User: The target is a JAB domain-containing protein from Streptomyces, possibly just one domain of it.

Target sequence: MTPQPVTAVLLTAQAARVITTELRTADHTIETGGILLGHHIRDTVTVRHAGTPGPAAVRTPTYFLRDLAHAQALADEAFTTDASVWIGEWHTHPTGPPAPSARDTATYRRLLGDAELGFHSIVALILAYRGGRWTESAWTCHGQCVTPVELTNSLVDKPL

Starting nanobody: QVQLQESGGGLVQAGGSLRLSCATSTHTFSRYPMAWFRQAPGKEREFVAVLNFSGSYADYANSVKNRFTISRDNAKNTVYLQMNSLKPEDTAVYYCAAPRAFGGPKDPSYYSNWGQGTQVTVSS

Modelled complex:
Amino acid sequence: MTPQPVTAVLLTAQAARVITTELRTADHTIETGGILLGHHIRDTVTVRHAGTPGPAAVRTPTYFLRDLAHAQALADEAFTTDASVWIGEWHTHPTGPPAPSARDTATYRRLLGDAELGFHSIVALILAYRGGRWTESAWTCHGQCVTPVELTNSLVDKPL
Amino acid sequence: QVQLQESGGGLVQAGGSLRLSCATSTHTFSRYPMAWFRQAPGKEREFVAVLNFSGSYADYANSVKNRFTISRDNAKNTVYLQMNSLKPEDTAVYYCAAPRAFGGPKDPSYYSNWGQGTQVTVSS
């Protein structure tokens, strides 16, 4: 069955903890980020794991380049744990809006065009620092489009 | 697209062995798990085995456990399927596959790139 366009992104508690820990400890004047790992089933992407930058990452106020070896090791471990695969990325905008930049969009289009990766779509979680606090937004890139999507908590992390 | 090329199929007697190979194109990042599937005539494509990038984790269909072994040589961009104690019911076209970024690893819809297939025929 072919996956549907993404209409929702669910962020699990464990992935959220990695991101919030990085936000708390990182210098908020430079970009930080990592990959997102999880599952895309029908119209929903569940983010089960989030990566950190890694020791060889390049981080500036306007530019973030992830440590590729670090990202690959995280992806391998996530697959071993729960069959999660690379589904997107997260990063911060110390001074920019909570939306992908032109550079971000160009990166996502290159990833979508790489047949070895096999992305149907890419999820981006952007965190902008504004007025002393973080504002988050979720986006999907499919084809040439970058579209906002709803970010919700996973039901797996709530008492029922 | 990633080009996947299977080889090593053929005719073998029951109880025999074959080793299948799947060559992949060059990659720098995001080499995903690789899998083998098979399809007998008139049947749907079924999962055989999957191996993560490092080669440290493999999973198998119950029907092939302890007889088949998946492995990889990342320096050669090649994945292997060692098939021992072959049975007539293993007769099928065998496909290697590279994943897309969604779905589960045993579901064919999880995989975006497929090889052309290699025929394995096991005679009584």

How does this design sit on the target?

Advisor: The structures and binding effects described here all come from computational prediction, without measurement. Residues are numbered sequentially along each chain, with no antibody scheme.

The binder's CDR1 loop lays Phe29 and Tyr32 against target Trp86. CDR2 meets a target helix, hydrogen bonding to Asp76 and Thr80 and covering Phe79. CDR3 reaches the target strands bearing His40 and Val85. The binder's N-terminus, Ser25 and His27 lie along a target loop around Glu116.

User: What does Ala101Tyr in CDR3 do?

Advisor: It ranks worse than the starting design. Binder Ala101 rests against target Phe119, whereas the tyrosine candidate cannot be placed reliably. The ring may need more room than this site offers. Alanine stays.

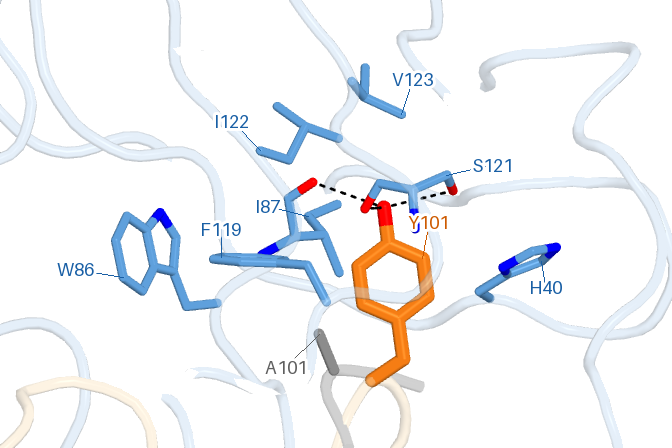
Ala101Tyr near target His40, Trp86 and Phe119, with the old side chain gray, the new one orange and target residues blue. The close-ups each come from a single predicted structure, whose polar contacts are dashed; the text goes by what most predictions agree on, which may be fewer bonds.

User: And Ser112Tyr, further along CDR3?

Advisor: Predicted binding is about the same. Serine only grazes target Gly118, while tyrosine lies against Ala115 and Gly118 and hydrogen bonds to the backbone of Ala115 and Glu116. However, binder Gln1 and Ser30 lose their contacts with target Ala115 and Leu117, which may offset the gain. The mutation is not kept.

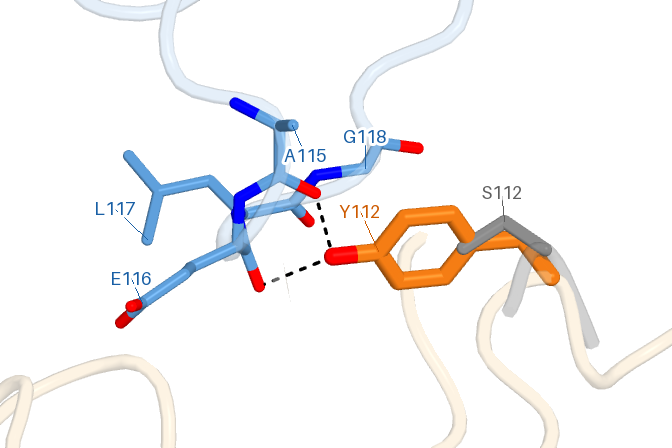
Ser112Tyr beside target Ala115, Glu116 and Gly118.

User: What about His27Tyr in CDR1 with Phe53Ser in CDR2?

Advisor: This candidate ranks far worse than the start and is dropped. Binder His27 normally hydrogen bonds to target Glu116, and binder Phe53 leans on target Gln72 while its backbone bonds to Asp76. The mutant has no dependable placement, and either change could be responsible.

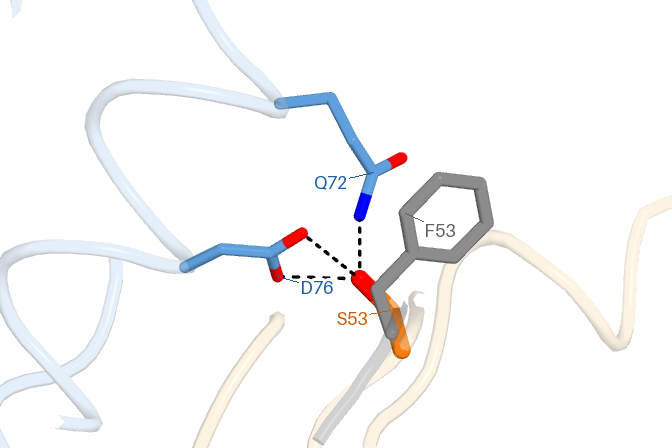
Phe53Ser with target Gln72 and Asp76.

User: How do Ser30Ile and Tyr32Ile fare together in CDR1?

Advisor: The modelled interface improves, making this the best design so far. Ser30 touched target Leu117, but Ile30 sits against target Ile35, Ala71 and Trp86. Ile32 gives up tyrosine's packing and hydrogen bond with target Trp86 and meets Leu117 instead. Binder Phe29 also trades target Leu68 for Leu111 and Leu117. The branched hydrocarbon side chains plausibly suit this nonpolar patch, though neither mutation can be credited alone. Both carry forward.

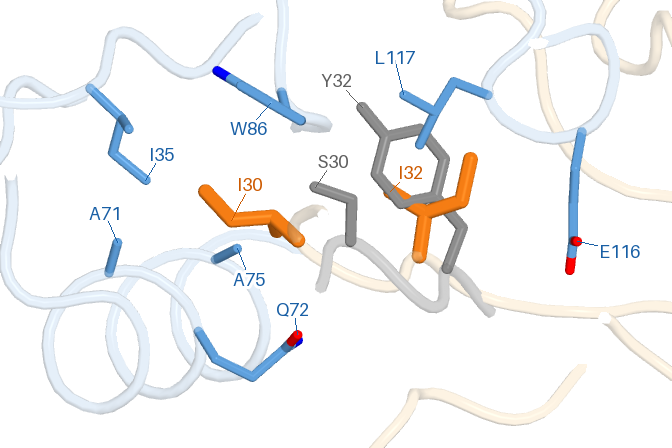
Ser30Ile and Tyr32Ile among target Ile35, Ala71, Trp86 and Leu117.

User: On that background, what does Phe102Arg in CDR3 do?

Advisor: The ranking is essentially unchanged, so phenylalanine stays. Its ring lies on target Pro3 and His40, while arginine only brushes Met1 and His40. Elsewhere, binder Tyr110 gains contact with target Phe79, and binder Asn113 bonds to the backbone of target Ala115. Either these gains compensate, or the ring contributes little.

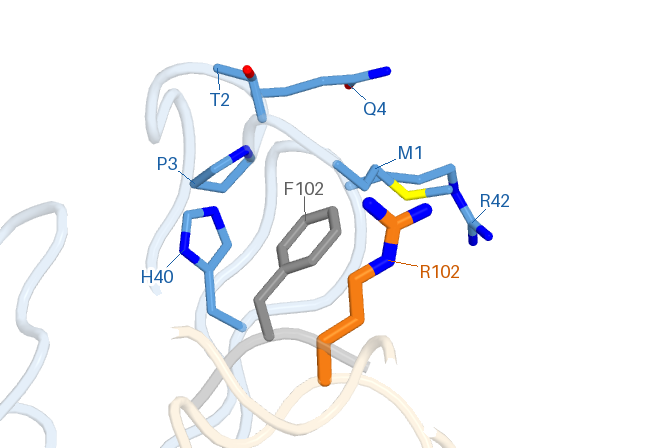
Phe102Arg near target Met1, Pro3 and His40.

User: And Ile30Val with Phe102Leu?

Advisor: The pair is predicted to bind worse than the best design so far and is set aside. Leu102 preserves the contacts with target Pro3 and His40. Val30, a carbon shorter than isoleucine, keeps target Trp86 but exchanges Ile35 and Ala71 for Gln72, and binder Phe29 loses target Leu117. Looser CDR1 packing is a possible cause, although leucine may contribute.

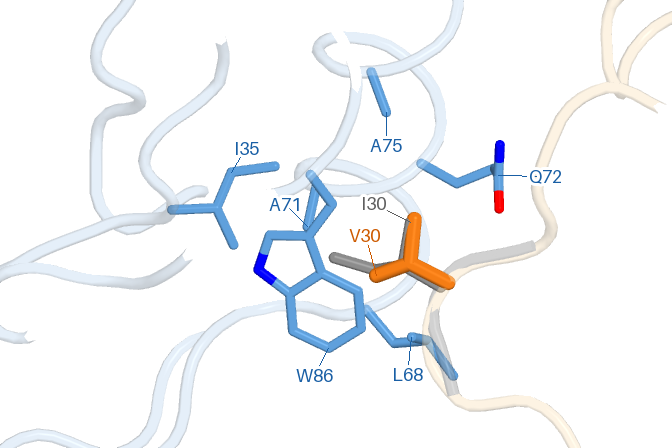
Ile30Val among target Ile35, Ala71, Gln72 and Trp86.

User: What happens with Phe29Met in CDR1?

Advisor: The modelled interaction gets weaker. Phenylalanine spans target Trp86, Arg110, Leu111, Asp114 and Leu117, whereas methionine retains only Leu111. Both are hydrophobic, so the broad, rigid ring probably fills this site better than a slender, flexible chain. Phe29 stays.

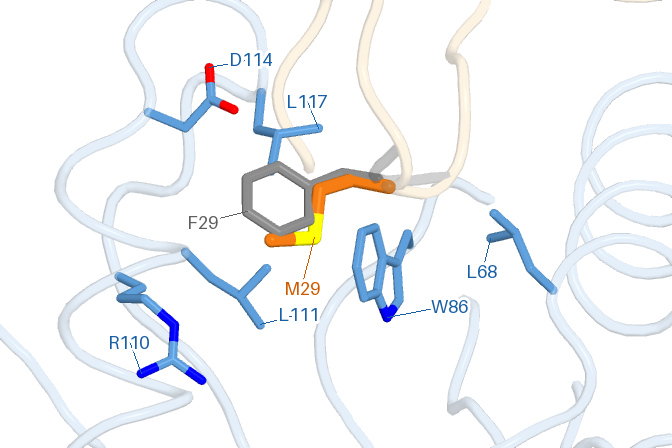
Phe29Met with target Trp86, Arg110, Leu111 and Leu117.

User: How about Ser112Gly and Asn113Phe in CDR3?

Advisor: Together they are predicted to destabilize the complex, and neither is kept. Glycine loses serine's faint touch on target Ala115 and Gly118. Phe113 keeps asparagine's contacts with target Ala115 and Glu116 and adds Gly118, but binder Ile32 comes away from target Leu117. That loss or greater loop flexibility might outweigh the added packing.

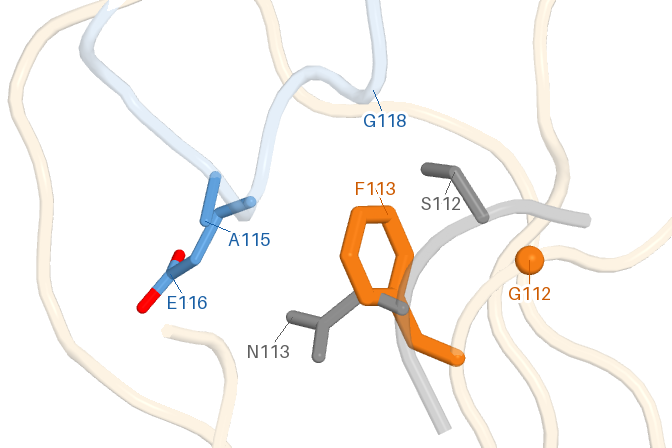
Ser112Gly and Asn113Phe beside target Ala115, Glu116 and Gly118.

User: What about Ile30Trp with Ser112Thr?

Advisor: This ranks far worse and is discarded. No trustworthy bound arrangement emerges. Binder Ser112 has little contact to lose, while Ile30 nestles against target Ile35, Ala71 and Trp86, so crowding by tryptophan is a reasonable but unproven explanation.

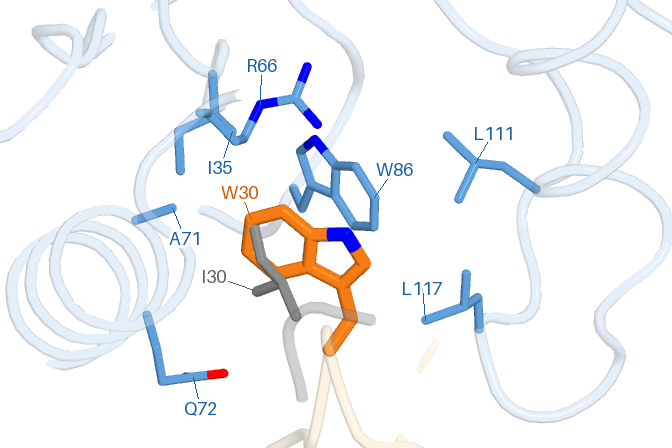
Ile30Trp near target Ile35, Ala71 and Trp86.

User: And Ile30Phe with Phe53Lys?

Advisor: The candidate is predicted to bind far worse, so the best design so far stands. Its position on the target is uncertain too. A ring may not fit where binder Ile30 meets target Trp86, or lysine may poorly replace the flat face that binder Phe53 offers target Gln72.

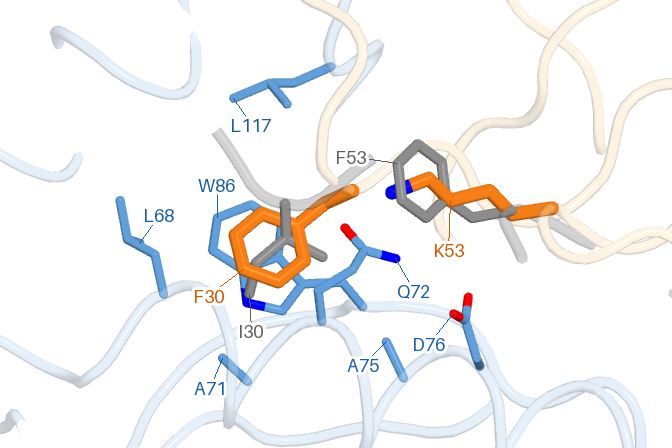
Ile30Phe and Phe53Lys with target Ala71, Gln72, Asp76 and Trp86.

User: What does Tyr57Asn do in CDR2?

Advisor: The modelled interface deteriorates. Tyrosine covers Phe79 and Thr80 on the target helix, while asparagine reaches only Thr80. With no other mutation involved, this suggests that aromatic packing against Phe79 is useful. Tyr57 is retained.

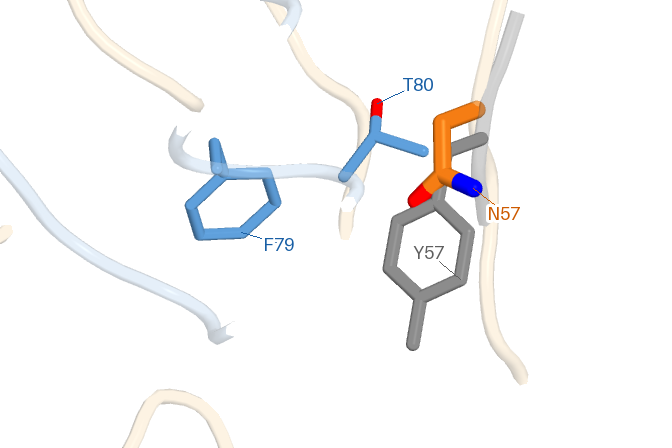
Tyr57Asn beside target Phe79 and Thr80.

User: How about Ser54Asn in CDR2 with Tyr110Gly in CDR3?

Advisor: This ranks better and becomes the best design so far. Asn54 rests against target Asp76 without serine's hydrogen bonds. Gly110 gives up tyrosine's contact with target Val85 and its bond to the Ala83 backbone. Those local losses do not explain the gain. Elsewhere, binder Leu4 and Pro99 now meet target Glu116 and Phe79, respectively, and binder Arg100 bonds to the backbone of target Gly118. CDR3 may settle more favorably, but the mutations' separate effects are unknown.

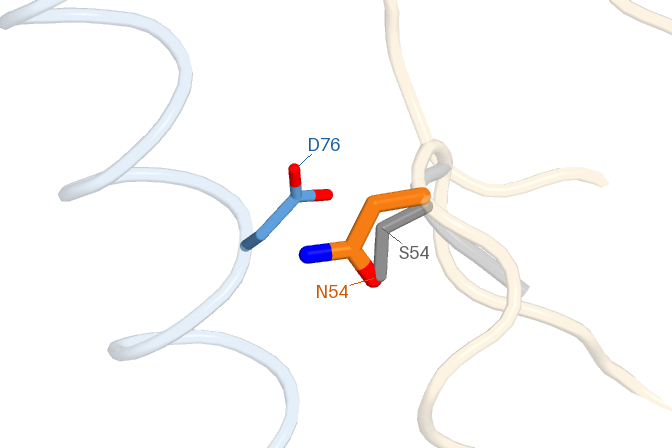
Ser54Asn next to target Asp76.

User: With those in place, what does Phe102Gly do?

Advisor: It is predicted to stabilize the complex and joins the best design so far. The ring's contacts with target Pro3 and His40 disappear, and glycine merely skims Gly38, His39, Ala83 and Val85. However, binder Pro99 gains target Val85, and binder Arg100 switches its hydrogen bonding from the target backbone at Gly118 to Trp86 and Leu117. Glycine's small size and backbone freedom probably let its neighbors fit more closely.

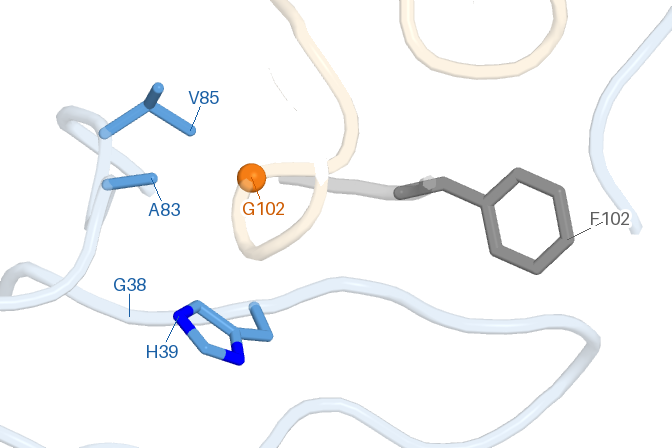
Phe102Gly near target Gly38, His39, Ala83 and Val85, with the old binder laid onto the new pose.

User: What about Pro99Glu and Asn113Tyr in CDR3?

Advisor: The pair ranks far worse and is not adopted. Binder Pro99 normally sits on target Phe79 and Val85, while binder Asn113 bonds to the target backbone at Ala115 and Glu116. The candidate has no reliable pose. Putting a charge against nonpolar residues could be costly, as could losing asparagine's compact amide.

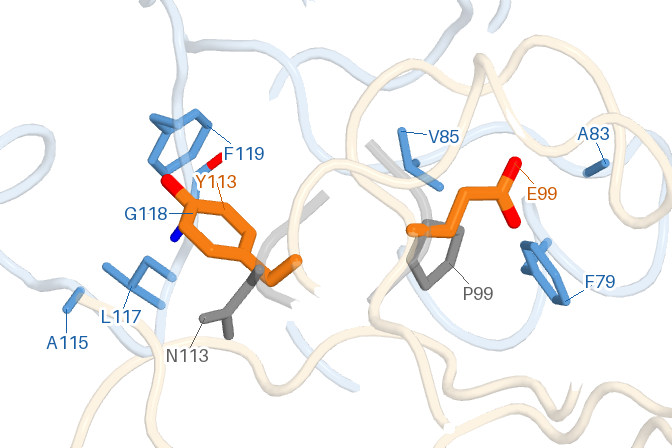
Pro99Glu and Asn113Tyr with target Phe79, Val85 and Ala115.

User: And Pro33Tyr in CDR1 with Ala101Leu?

Advisor: The modelled interaction gets much weaker, so neither stays. Tyr33 keeps proline's contact with target Phe79 and adds Val85, while binder Pro99 loses both. Leu101 touches target His40, Ile87 and Phe119 but lacks alanine's backbone hydrogen bond to His40. Binder Ile32 also leaves target Leu117. The larger side chains seem to gain contacts by displacing more useful ones.

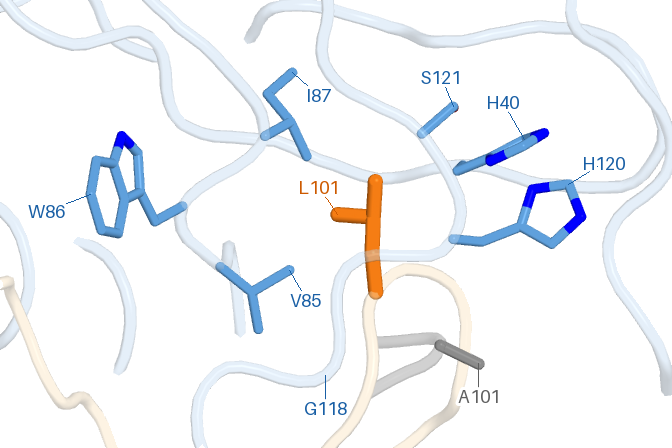
Ala101Leu near target His40, Trp86 and Ile87, with the old binder superimposed on the new pose.

User: How do Tyr57Val and Gly102Val fare?

Advisor: This candidate is predicted to bind far worse and is dropped. Val57 keeps target Thr80 but loses Phe79, as asparagine did. Val102 replaces glycine's light contacts with packing against target Pro3 and His40. Binder Asn52 also loses its hydrogen bond to target Thr80. Both mutations could hurt, given the earlier single changes at these positions.

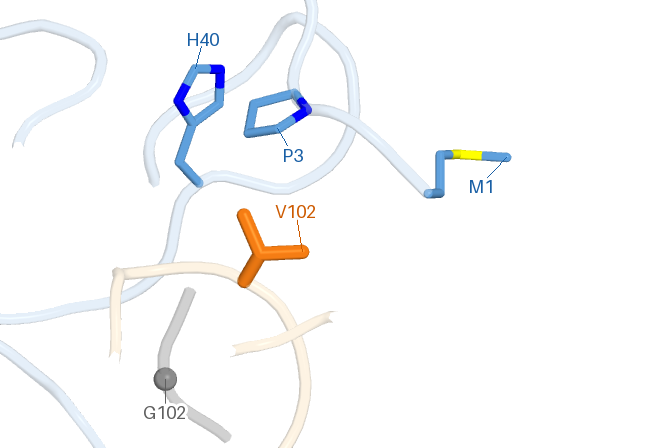
Gly102Val near target Met1, Pro3 and His40, with the old binder overlaid on the new pose.

User: Which design ranks best overall?

Advisor: The one carrying Ser30Ile, Tyr32Ile, Ser54Asn, Phe102Gly and Tyr110Gly. It ranks far better than the start, and its interface is predicted with confidence.

Final sequence: QVQLQESGGGLVQAGGSLRLSCATSTHTFIRIPMAWFRQAPGKEREFVAVLNFNGSYADYANSVKNRFTISRDNAKNTVYLQMNSLKPEDTAVYYCAAPRAGGGPKDPSGYSNWGQGTQVTVSS

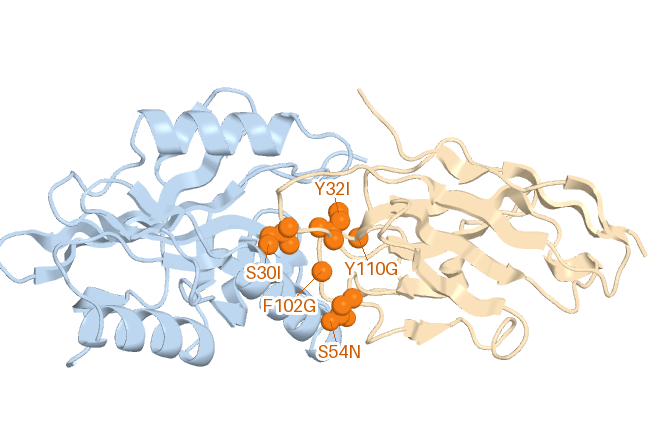
The final complex, with the target pale blue, the binder pale orange and side chains that differ from the start as orange spheres.

User: What does this target want from a binder?

Advisor: In CDR1, the predictions favor well-fitted hydrophobic side chains around target Trp86, Leu111 and Leu117: a phenylalanine at 29 and isoleucines at 30 and 32. Both smaller and aromatic residues at 30 rank worse, though always alongside another change.

Along the target helix, they favor binder Tyr57's ring on target Phe79, with binder Pro33 and Pro99 against the same residue. Polar groups complete this surface: in the final design, binder Asn52 and Asn54 hydrogen bond to target Thr80 and Asp76, respectively.

In CDR3, they favor small residues, namely Ala101, Gly102 and, less certainly, Gly110. These appear to leave room for binder Arg100, Ala101 and Asn113 to hydrogen bond to the target's backbone. The predictions argue against adding bulk at binder positions 101 and 102 or removing the rings at 29 and 57, and more tentatively against a charge at 99, where the binder faces nonpolar target residues.